Designing a minibinder against a Verrucomicrobiota zinc/iron-chelating domain-containing protein

The site on this zinc/iron-chelating domain-containing protein mixes greasy helical surface with acidic and basic side chains. A binder has to cover the nonpolar parts without stranding nearby charges away from water or a partner. All structures and binding outcomes here were predicted by computation, and none was measured.

Target sequence: MLPLPPIFRARFHSTRASTASVPPPRVKATLPDALCLHCGLCCDGTLFRDVELVPADDASKLRALGLPIPAARVESRPLRFLQPCTALCADLRCRVYSDRPVRCREFECALFKAVAAGKVESTAALKVIRQTRQQAEKVRRLLHELGDSGERVSLARRFKRLKRKFDVGELPDGLDAETAYDRFAELCLAVHELDMRLRTKFHPDPSDG

Starting design, a three-helix minibinder of 75 residues: MDEDLELMADAVKYMRRKAEKTGSPEAKEAYEYAEGLVATYPSRENKFEAYEEFLEVLEWFIEYHKELEEEGERR

Here is the predicted structure of the unmutated complex.
Amino acid sequence: MLPLPPIFRARFHSTRASTASVPPPRVKATLPDALCLHCGLCCDGTLFRDVELVPADDASKLRALGLPIPAARVESRPLRFLQPCTALCADLRCRVYSDRPVRCREFECALFKAVAAGKVESTAALKVIRQTRQQAEKVRRLLHELGDSGERVSLARRFKRLKRKFDVGELPDGLDAETAYDRFAELCLAVHELDMRLRTKFHPDPSDG
Amino acid sequence: MDEDLELMADAVKYMRRKAEKTGSPEAKEAYEYAEGLVATYPSRENKFEAYEEFLEVLEWFIEYHKELEEEGERR
């Protein structure tokens, strides 16, 4: 039997990271845009489900460039295309960079803003990116092991789809029920951990506007 | 329904079933602690902190059973 940690009461005194204190001013050593060449999380279906077009976007041109934009609106809703974005290349560059939708041009994640403001050093930001990408890959592996075929939709949508199957007792072929539920619990933990990182490190604070 | 609460409640169902199967007092204590976090979650002033506490318990619980299964395989 492995040594077990003390009863969970020992964690009652854990201090959560509360409000971030402003670090000392740091030299802007790198361009924040260079971080995105190592990231891809806002384009690969990890951070977002889709990209919504605004009236200023040239939907016909973007469609001709290969973005899967529907030909017509559904019930006056804005046009959108799902992520993972088909323009995201294996080297994390955007194939249609000069023609990006307005929302893509204007979006700055919390990590990007923190580096641009000198609150986070570029090397620390790259570590956060790497760790978050590793967590997202863990979620993808677990989804695949549980029989999700990996359609071109966001991680959140893939997880919800799989969860609905488990809720009604539709388990993946080739796994006994105990193994399937154990693996699903691992997936749930990985999804929760990824979501926590995305909320705290990447999603904009609602109060920032 | 709060998505975080829904996911936590589902995880507690798993934890209960697993703890009952293994019969471990430590697993039972962890599942009961997690169950308490879910029950009090709607009234918590700091829901983010409650969610973090839950993730720590779930992580311990999953790792505990992985270690148990690895020991059984080596024996």

Each trial mutated the best design so far and was compared with it. Mutations were carried forward only when the prediction improved.

Trial 1 made p.Asp10Val, and the predicted effect was negative. Asp10, in the binder's first helix, had formed a salt bridge with target Lys163 while lying near the like charge of target Asp167. Valine removed both interactions, and the variant could not be placed reliably. The attraction may have mattered more than the repulsion.

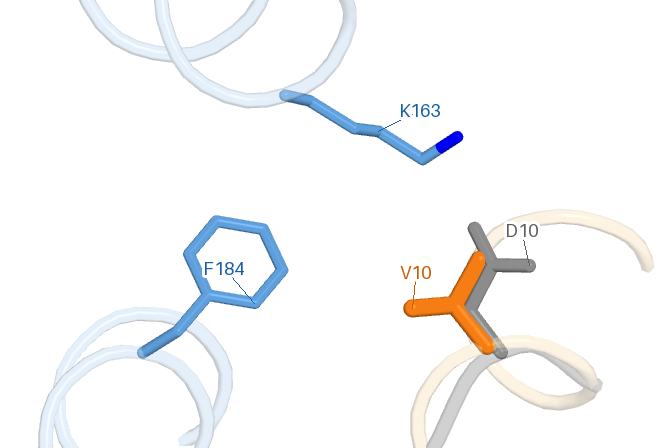
The p.Asp10Val variant laid onto the earlier pose by target Lys163 and Phe184, with the old side chain gray, the new one orange and target residues blue. Here and below, any dashes link polar atoms that lie close in one sampled model; the discussion ignores those that don't recur across predictions.

In trial 2, p.Lys18His gave what is expected to be a weaker binder. Lys18, further along the first helix, had bridged to target Glu178 and Asp182. Histidine is shorter and mostly neutral, so it probably could not serve that acidic pair. No dependable complex emerged.

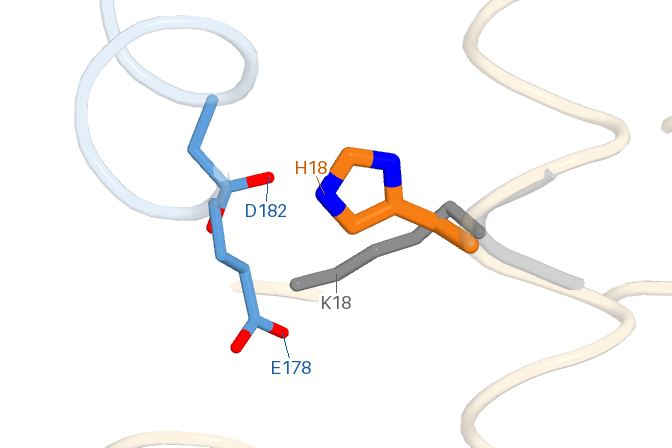
The p.Lys18His variant overlaid on the earlier pose, with target Glu178 and Asp182.

Trial 3 introduced p.Tyr64Ile in the third helix, with a negative predicted effect. The binding mode became uncertain, although Tyr64 had made no steady contact with the target. The contacts did not explain this result.

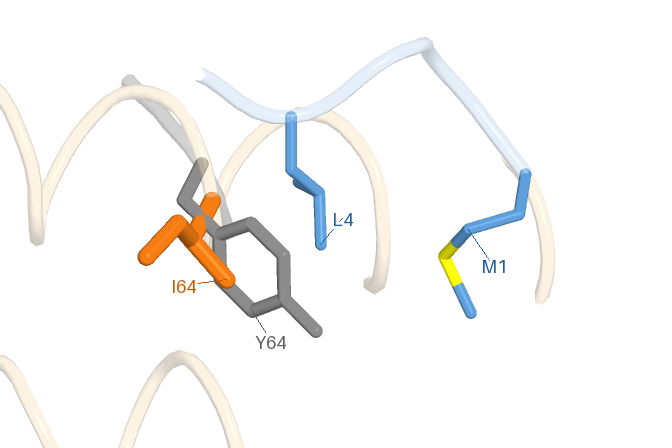
The p.Tyr64Ile variant set on the earlier pose, near target Met1 and Leu4.

Trial 4 combined p.Asp4Leu and p.Leu7Ala, and the variant is expected to bind more weakly. Binder Asp4 had paired with target Arg199, despite the nearby target Asp195, and binder Leu7 had rested against target Lys163 and His192. The mutations removed a charge and trimmed a hydrophobic side chain from the first helix. Either could explain why the pose became unreliable.

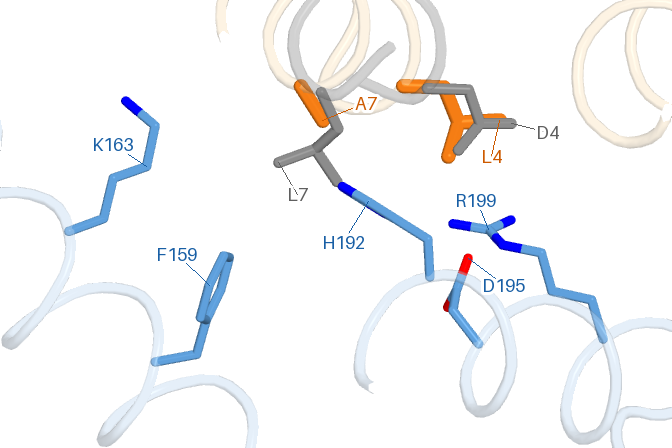
Mutations p.Asp4Leu and p.Leu7Ala, with target Phe159, Lys163, His192, Asp195 and Arg199.

For p.Glu26Trp with p.Arg75Phe, in trial 5, the predicted effect was negative. Glu26 in the second helix had lain against target Leu4, while the binder's terminal Arg75 had no regular partner. Tryptophan might seem a good match for leucine, but the model found no convincing arrangement, and neither mutation could be singled out.

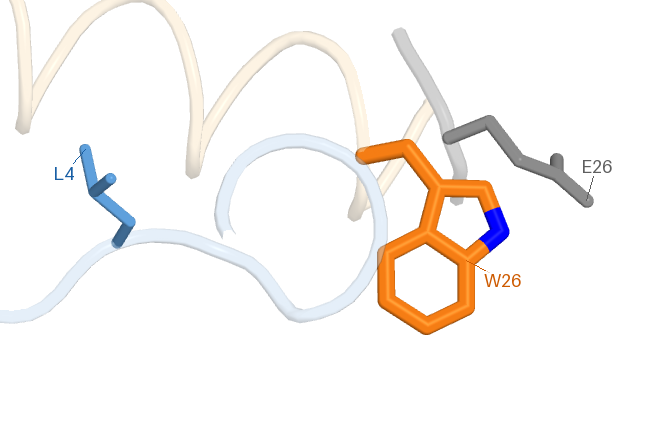
Mutation p.Glu26Trp beside target Leu4.

Trial 6, p.Phe48Glu, is expected to yield a weaker binder. The ring of Phe48, early in the third helix, had covered target Met196 and Thr200. A carboxylate is costly to bury against uncharged surface, which may be why the variant had no well-defined placement.

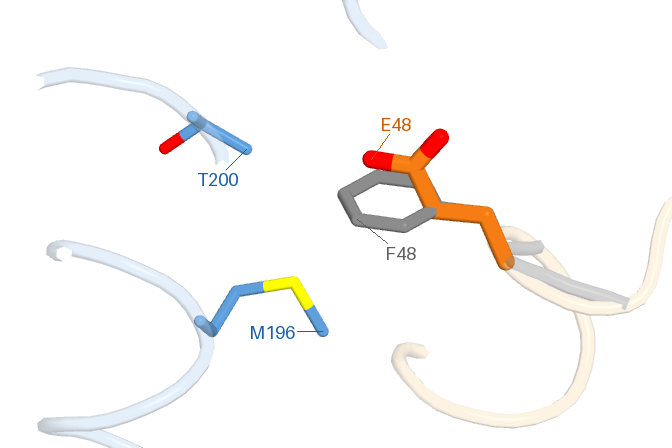
The p.Phe48Glu variant superimposed on the earlier pose, with target Met196 and Thr200.

Trial 7 paired p.Tyr14Trp with p.Glu29Ala, and the predicted effect was negative. Binder Tyr14 had hydrogen-bonded to target Asp182 and leaned on that residue and Ala185. Binder Glu29 had no lasting target contact. With the pose now in doubt, the roles of the larger ring and the lost charge could not be separated.

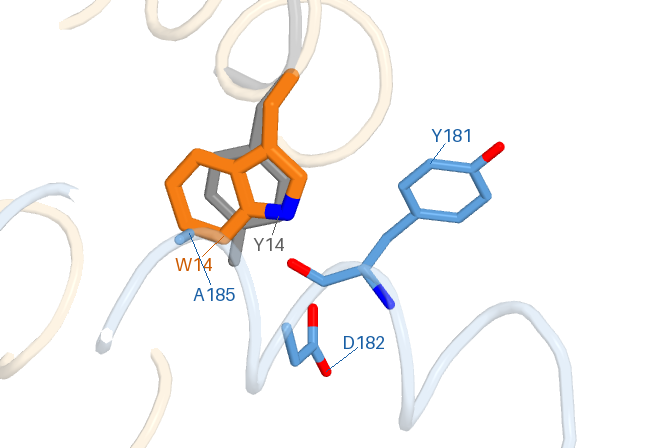
Mutation p.Tyr14Trp placed on the earlier pose, with target Tyr181, Asp182 and Ala185.

Trial 8 made p.Leu58Phe, which is expected to produce a much stronger binder. Leu58, in the middle of the third helix, had touched target Leu189. Phenylalanine kept that contact and reached target Ala185 too, although binder Tyr33 lost target Phe12. Alanine's small side chain leaves room on a helix surface, and the ring plausibly filled it. This became the best design so far.

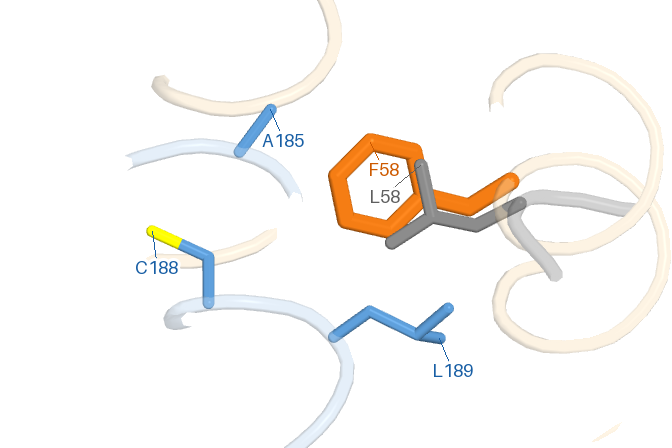
Mutation p.Leu58Phe with target Ala185, Cys188 and Leu189.

In trial 9, p.Tyr33Asp and p.Phe48Val together had a negative predicted effect. Binder Tyr33 had been resting on target Leu4, whereas aspartate found no steady partner, and valine only grazed the target Met196 and Thr200 that Phe48 had covered. The binder shifted, picking up contacts near the target's N-terminus. Its Asp10, Phe58 and Trp60 lost target Lys163, Ala185 and Phe8, respectively. Both rings may have helped hold the original orientation.

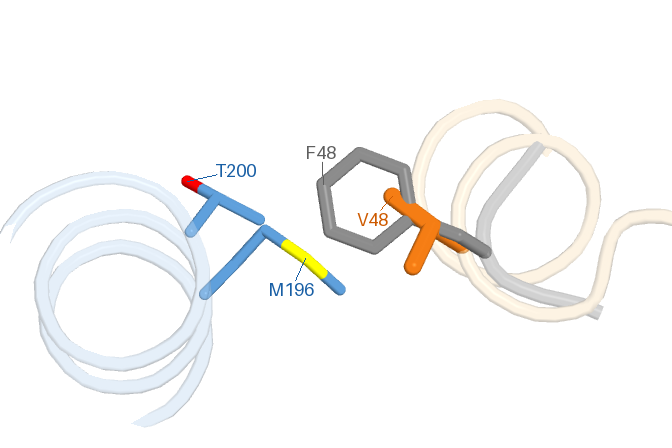
Mutation p.Phe48Val by target Met196 and Thr200, with the old binder laid onto the new pose.

Trial 10 brought in p.Ala11Asp and p.Ala39Arg, and the result is expected to be a stronger binder. Neither alanine had engaged the target. Asp11, in the first helix, now hydrogen-bonded to target His192, and binder Phe58 settled against the same histidine. Arg39, in the second helix, made no steady contact. A carboxylate is a good acceptor for a histidine NH, so Asp11 was the likelier contributor, though it was not tested alone. Both mutations were kept.

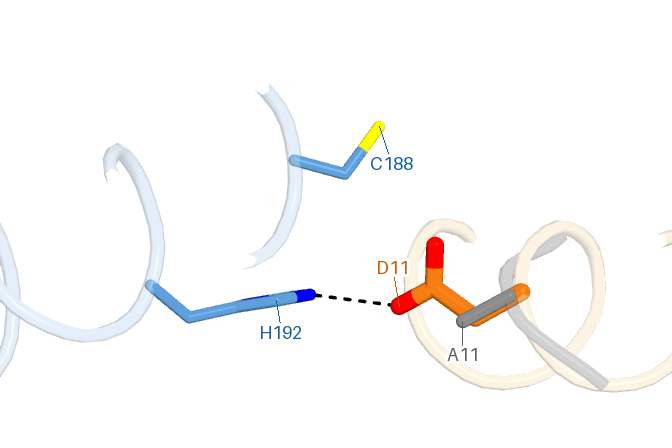
Mutation p.Ala11Asp with target Cys188 and His192.

With p.Asp2Val and p.Leu55Ile, in trial 11, the predicted effect was positive. Asp2, in the binder's N-terminal loop, had lacked a partner, while valine lay against target Phe159. In the third helix, Leu55 had by then touched only target His192, and isoleucine added target Met196. Binder Met1 also gained target Leu155, Ala156 and Val191, while binder Glu3 lost its salt bridge to target Lys160. Extra nonpolar burial probably outweighed that loss, and the pair joined the best design so far.

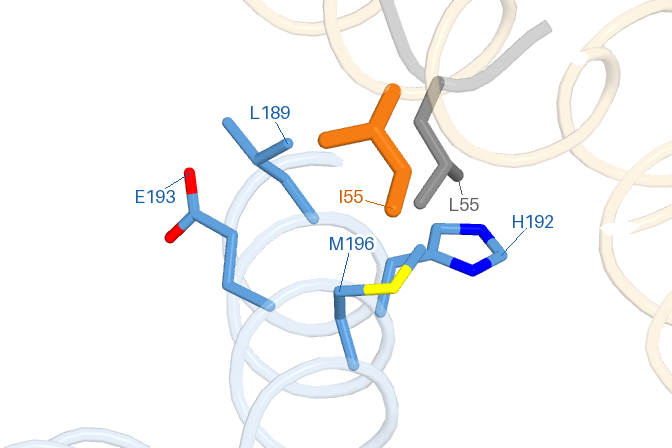
Mutation p.Leu55Ile among target Leu189, His192, Glu193 and Met196.

Trial 12 combined p.Met1Tyr and p.Glu71Phe, giving what is expected to be a much weaker binder. The binder's Met1 had nestled among target Leu155, Ala156, Val191, Leu194 and Asp195, whereas its Glu71 had just brushed the target's own Met1. No trustworthy pose remained. A rigid tyrosine may not fit where flexible methionine did, but Phe71 could also have contributed.

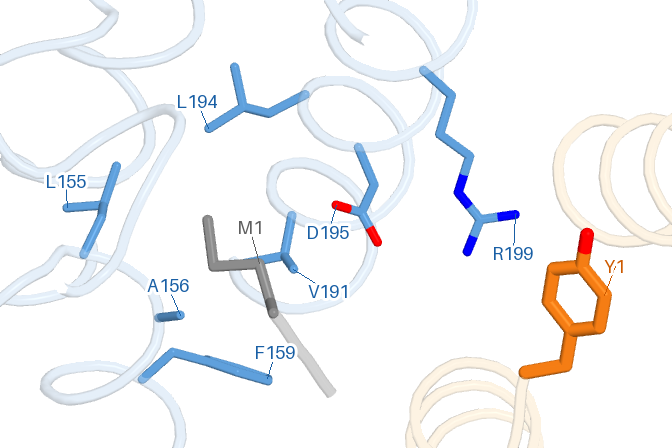
Mutation p.Met1Tyr overlaid on the earlier pose, with target Leu155, Ala156, Phe159, Val191, Leu194, Asp195 and Arg199.

Trial 13 shortened two acidic side chains in the third helix, p.Glu59Asp and p.Glu71Asp, and the predicted effect was negative. Like the glutamate, Asp59 touched target Leu189 and stayed near target Glu193, so the like-charge pairing persisted. Asp71 lost a marginal contact, and binder Met1 slipped away from target Val191 and Leu194. Aspartate's lower helix propensity may have played a part.

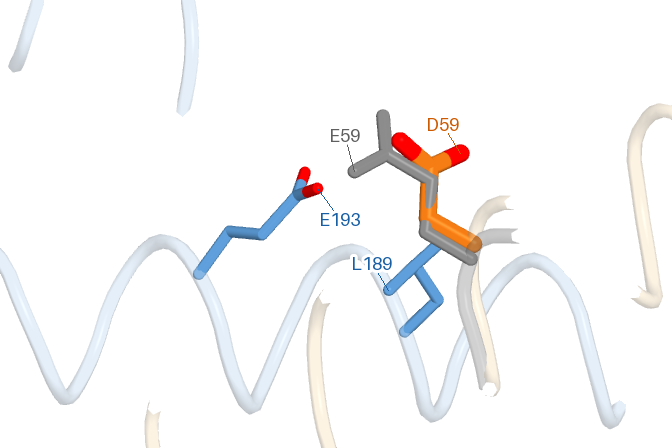
Mutation p.Glu59Asp next to target Leu189 and Glu193.

The trial 14 variant, p.Ala9Glu with p.Asp11Ala, is expected to be a far weaker binder. Binder position 9 had no steady target contact before or after. Restoring alanine at position 11 removed the hydrogen bond to target His192, while binder Met1 lost target Leu194 and binder Leu7 lost target Cys188. Alongside trial 10, this suggested that Asp11 helped seat the first helix, although an effect of Glu9 could not be excluded.

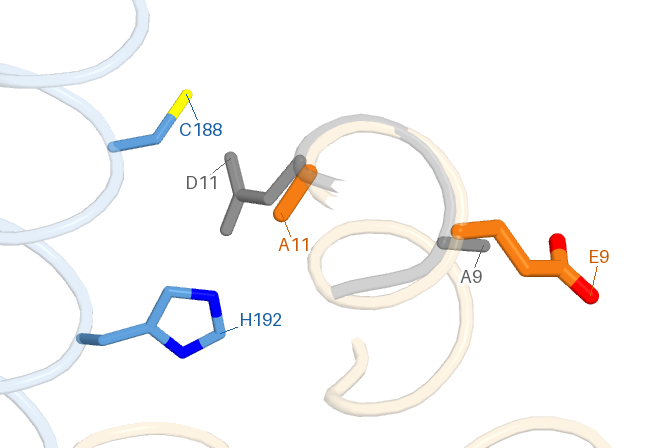
Mutations p.Asp11Ala and p.Ala9Glu, with target Cys188 and His192.

Trial 15 made p.Tyr14Trp alone, and the predicted effect was about neutral. Like tyrosine, tryptophan lay on target Tyr181, Asp182 and Ala185 and hydrogen-bonded to Asp182. Binder Tyr64 gained target Leu2, and binder Met1 lost target Leu194. Either ring seemed to suit the site, so trial 7 may have reflected p.Glu29Ala or the earlier background. Tyrosine was retained.

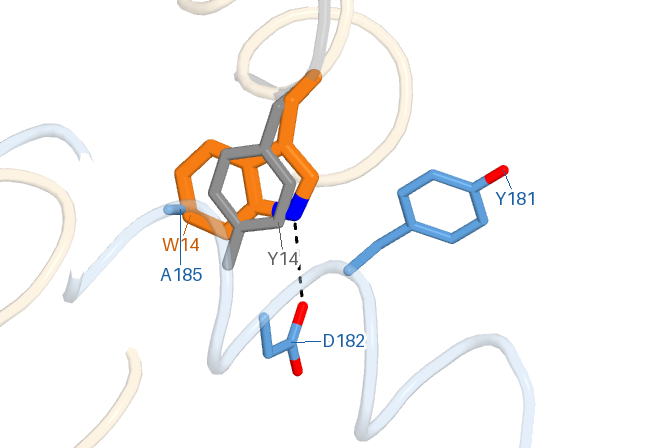
Mutation p.Tyr14Trp against target Tyr181, Asp182 and Ala185.

In trial 16, p.Ala30Pro and p.Glu49Arg left predicted binding essentially unchanged. Binder Ala30 and Glu49 had only skimmed target Phe8 and Arg11, respectively, and neither replacement made a steady contact. Binder Glu6 lost a salt bridge to target Lys163. Both mutated positions appeared peripheral, though tolerance of a proline in a helix deserves caution. The mutations were not kept.

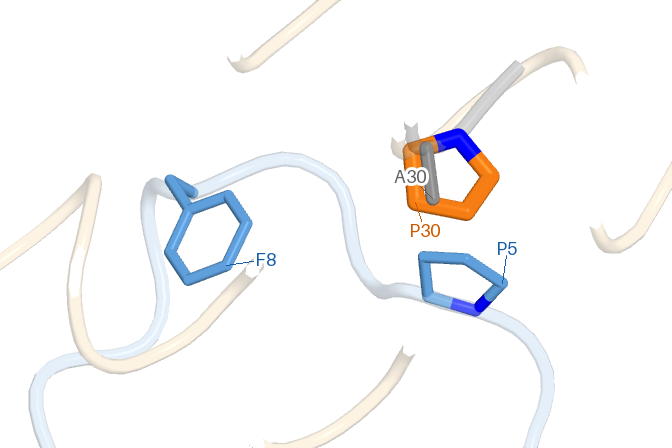
Mutation p.Ala30Pro near target Pro5 and Phe8.

Trial 17 paired p.Val2Ile with p.Lys66Glu, and the predicted effect was strongly negative. Binder Val2 had touched target Phe159, and Lys66, in the third helix, had lain along target Glu186 and formed a salt bridge with it. The variant could not be positioned with any certainty. Turning that attraction into repulsion was the more obvious cause, although the bulkier Ile2 was not tested separately.

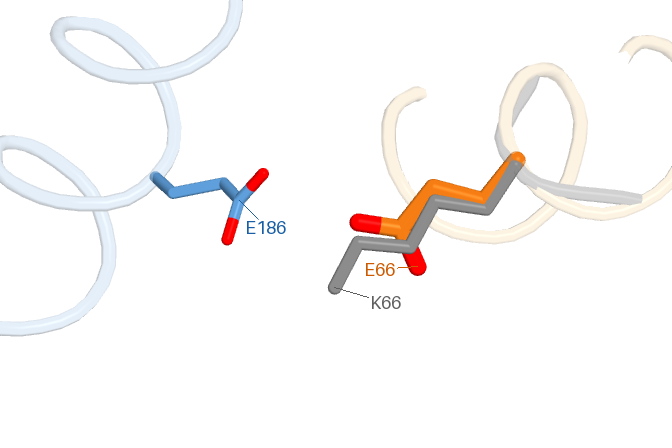
Mutation p.Lys66Glu set on the earlier pose, with target Glu186.

The best design overall came from trial 11 and carried p.Asp2Val, p.Ala11Asp, p.Ala39Arg, p.Leu55Ile and p.Leu58Phe. Its interface was modelled with confidence, and it is expected to be a much stronger binder than the starting design.

Final sequence: MVEDLELMADDVKYMRRKAEKTGSPEAKEAYEYAEGLVRTYPSRENKFEAYEEFIEVFEWFIEYHKELEEEGERR

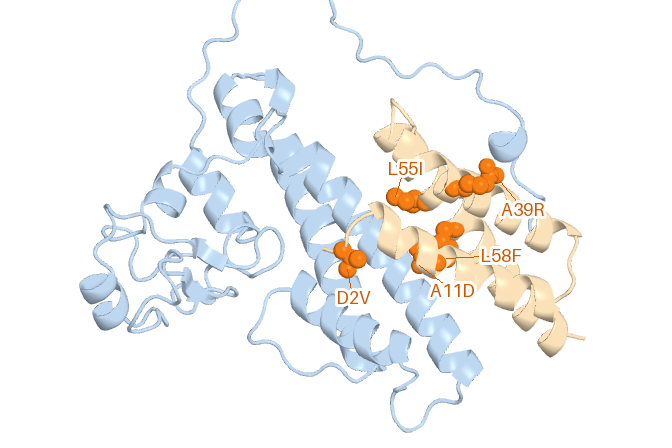
The whole final complex, with the target pale blue, the binder pale orange and side chains that differ from the start as orange spheres.

The predictions favored a binder that laid nonpolar side chains along the target helix from Ala185 to Thr200. The clearest preference was for phenylalanine at binder position 58, over target Ala185, Cys188, Leu189 and His192. It was flanked by aliphatic side chains at 7, 55 and 62, with a ring at 48 covering target Met196 and Thr200. Binder position 14 accepted either tyrosine or tryptophan, each able to donate a hydrogen bond. At the binder's N-terminus, methionine and valine suited the hydrophobic patch around target Leu155, Phe159 and Val191.

Around that core, the favored design offered aspartate at 11 to target His192, acids at 4 and 10 to target Arg199 and Lys163, and lysines at 18 and 66 to target Glu178, Asp182 and Glu186. The predictions argued against removing or reversing these charges, shrinking or charging position 48, and putting a bulky ring at position 1, although several of these lessons rested on paired mutations.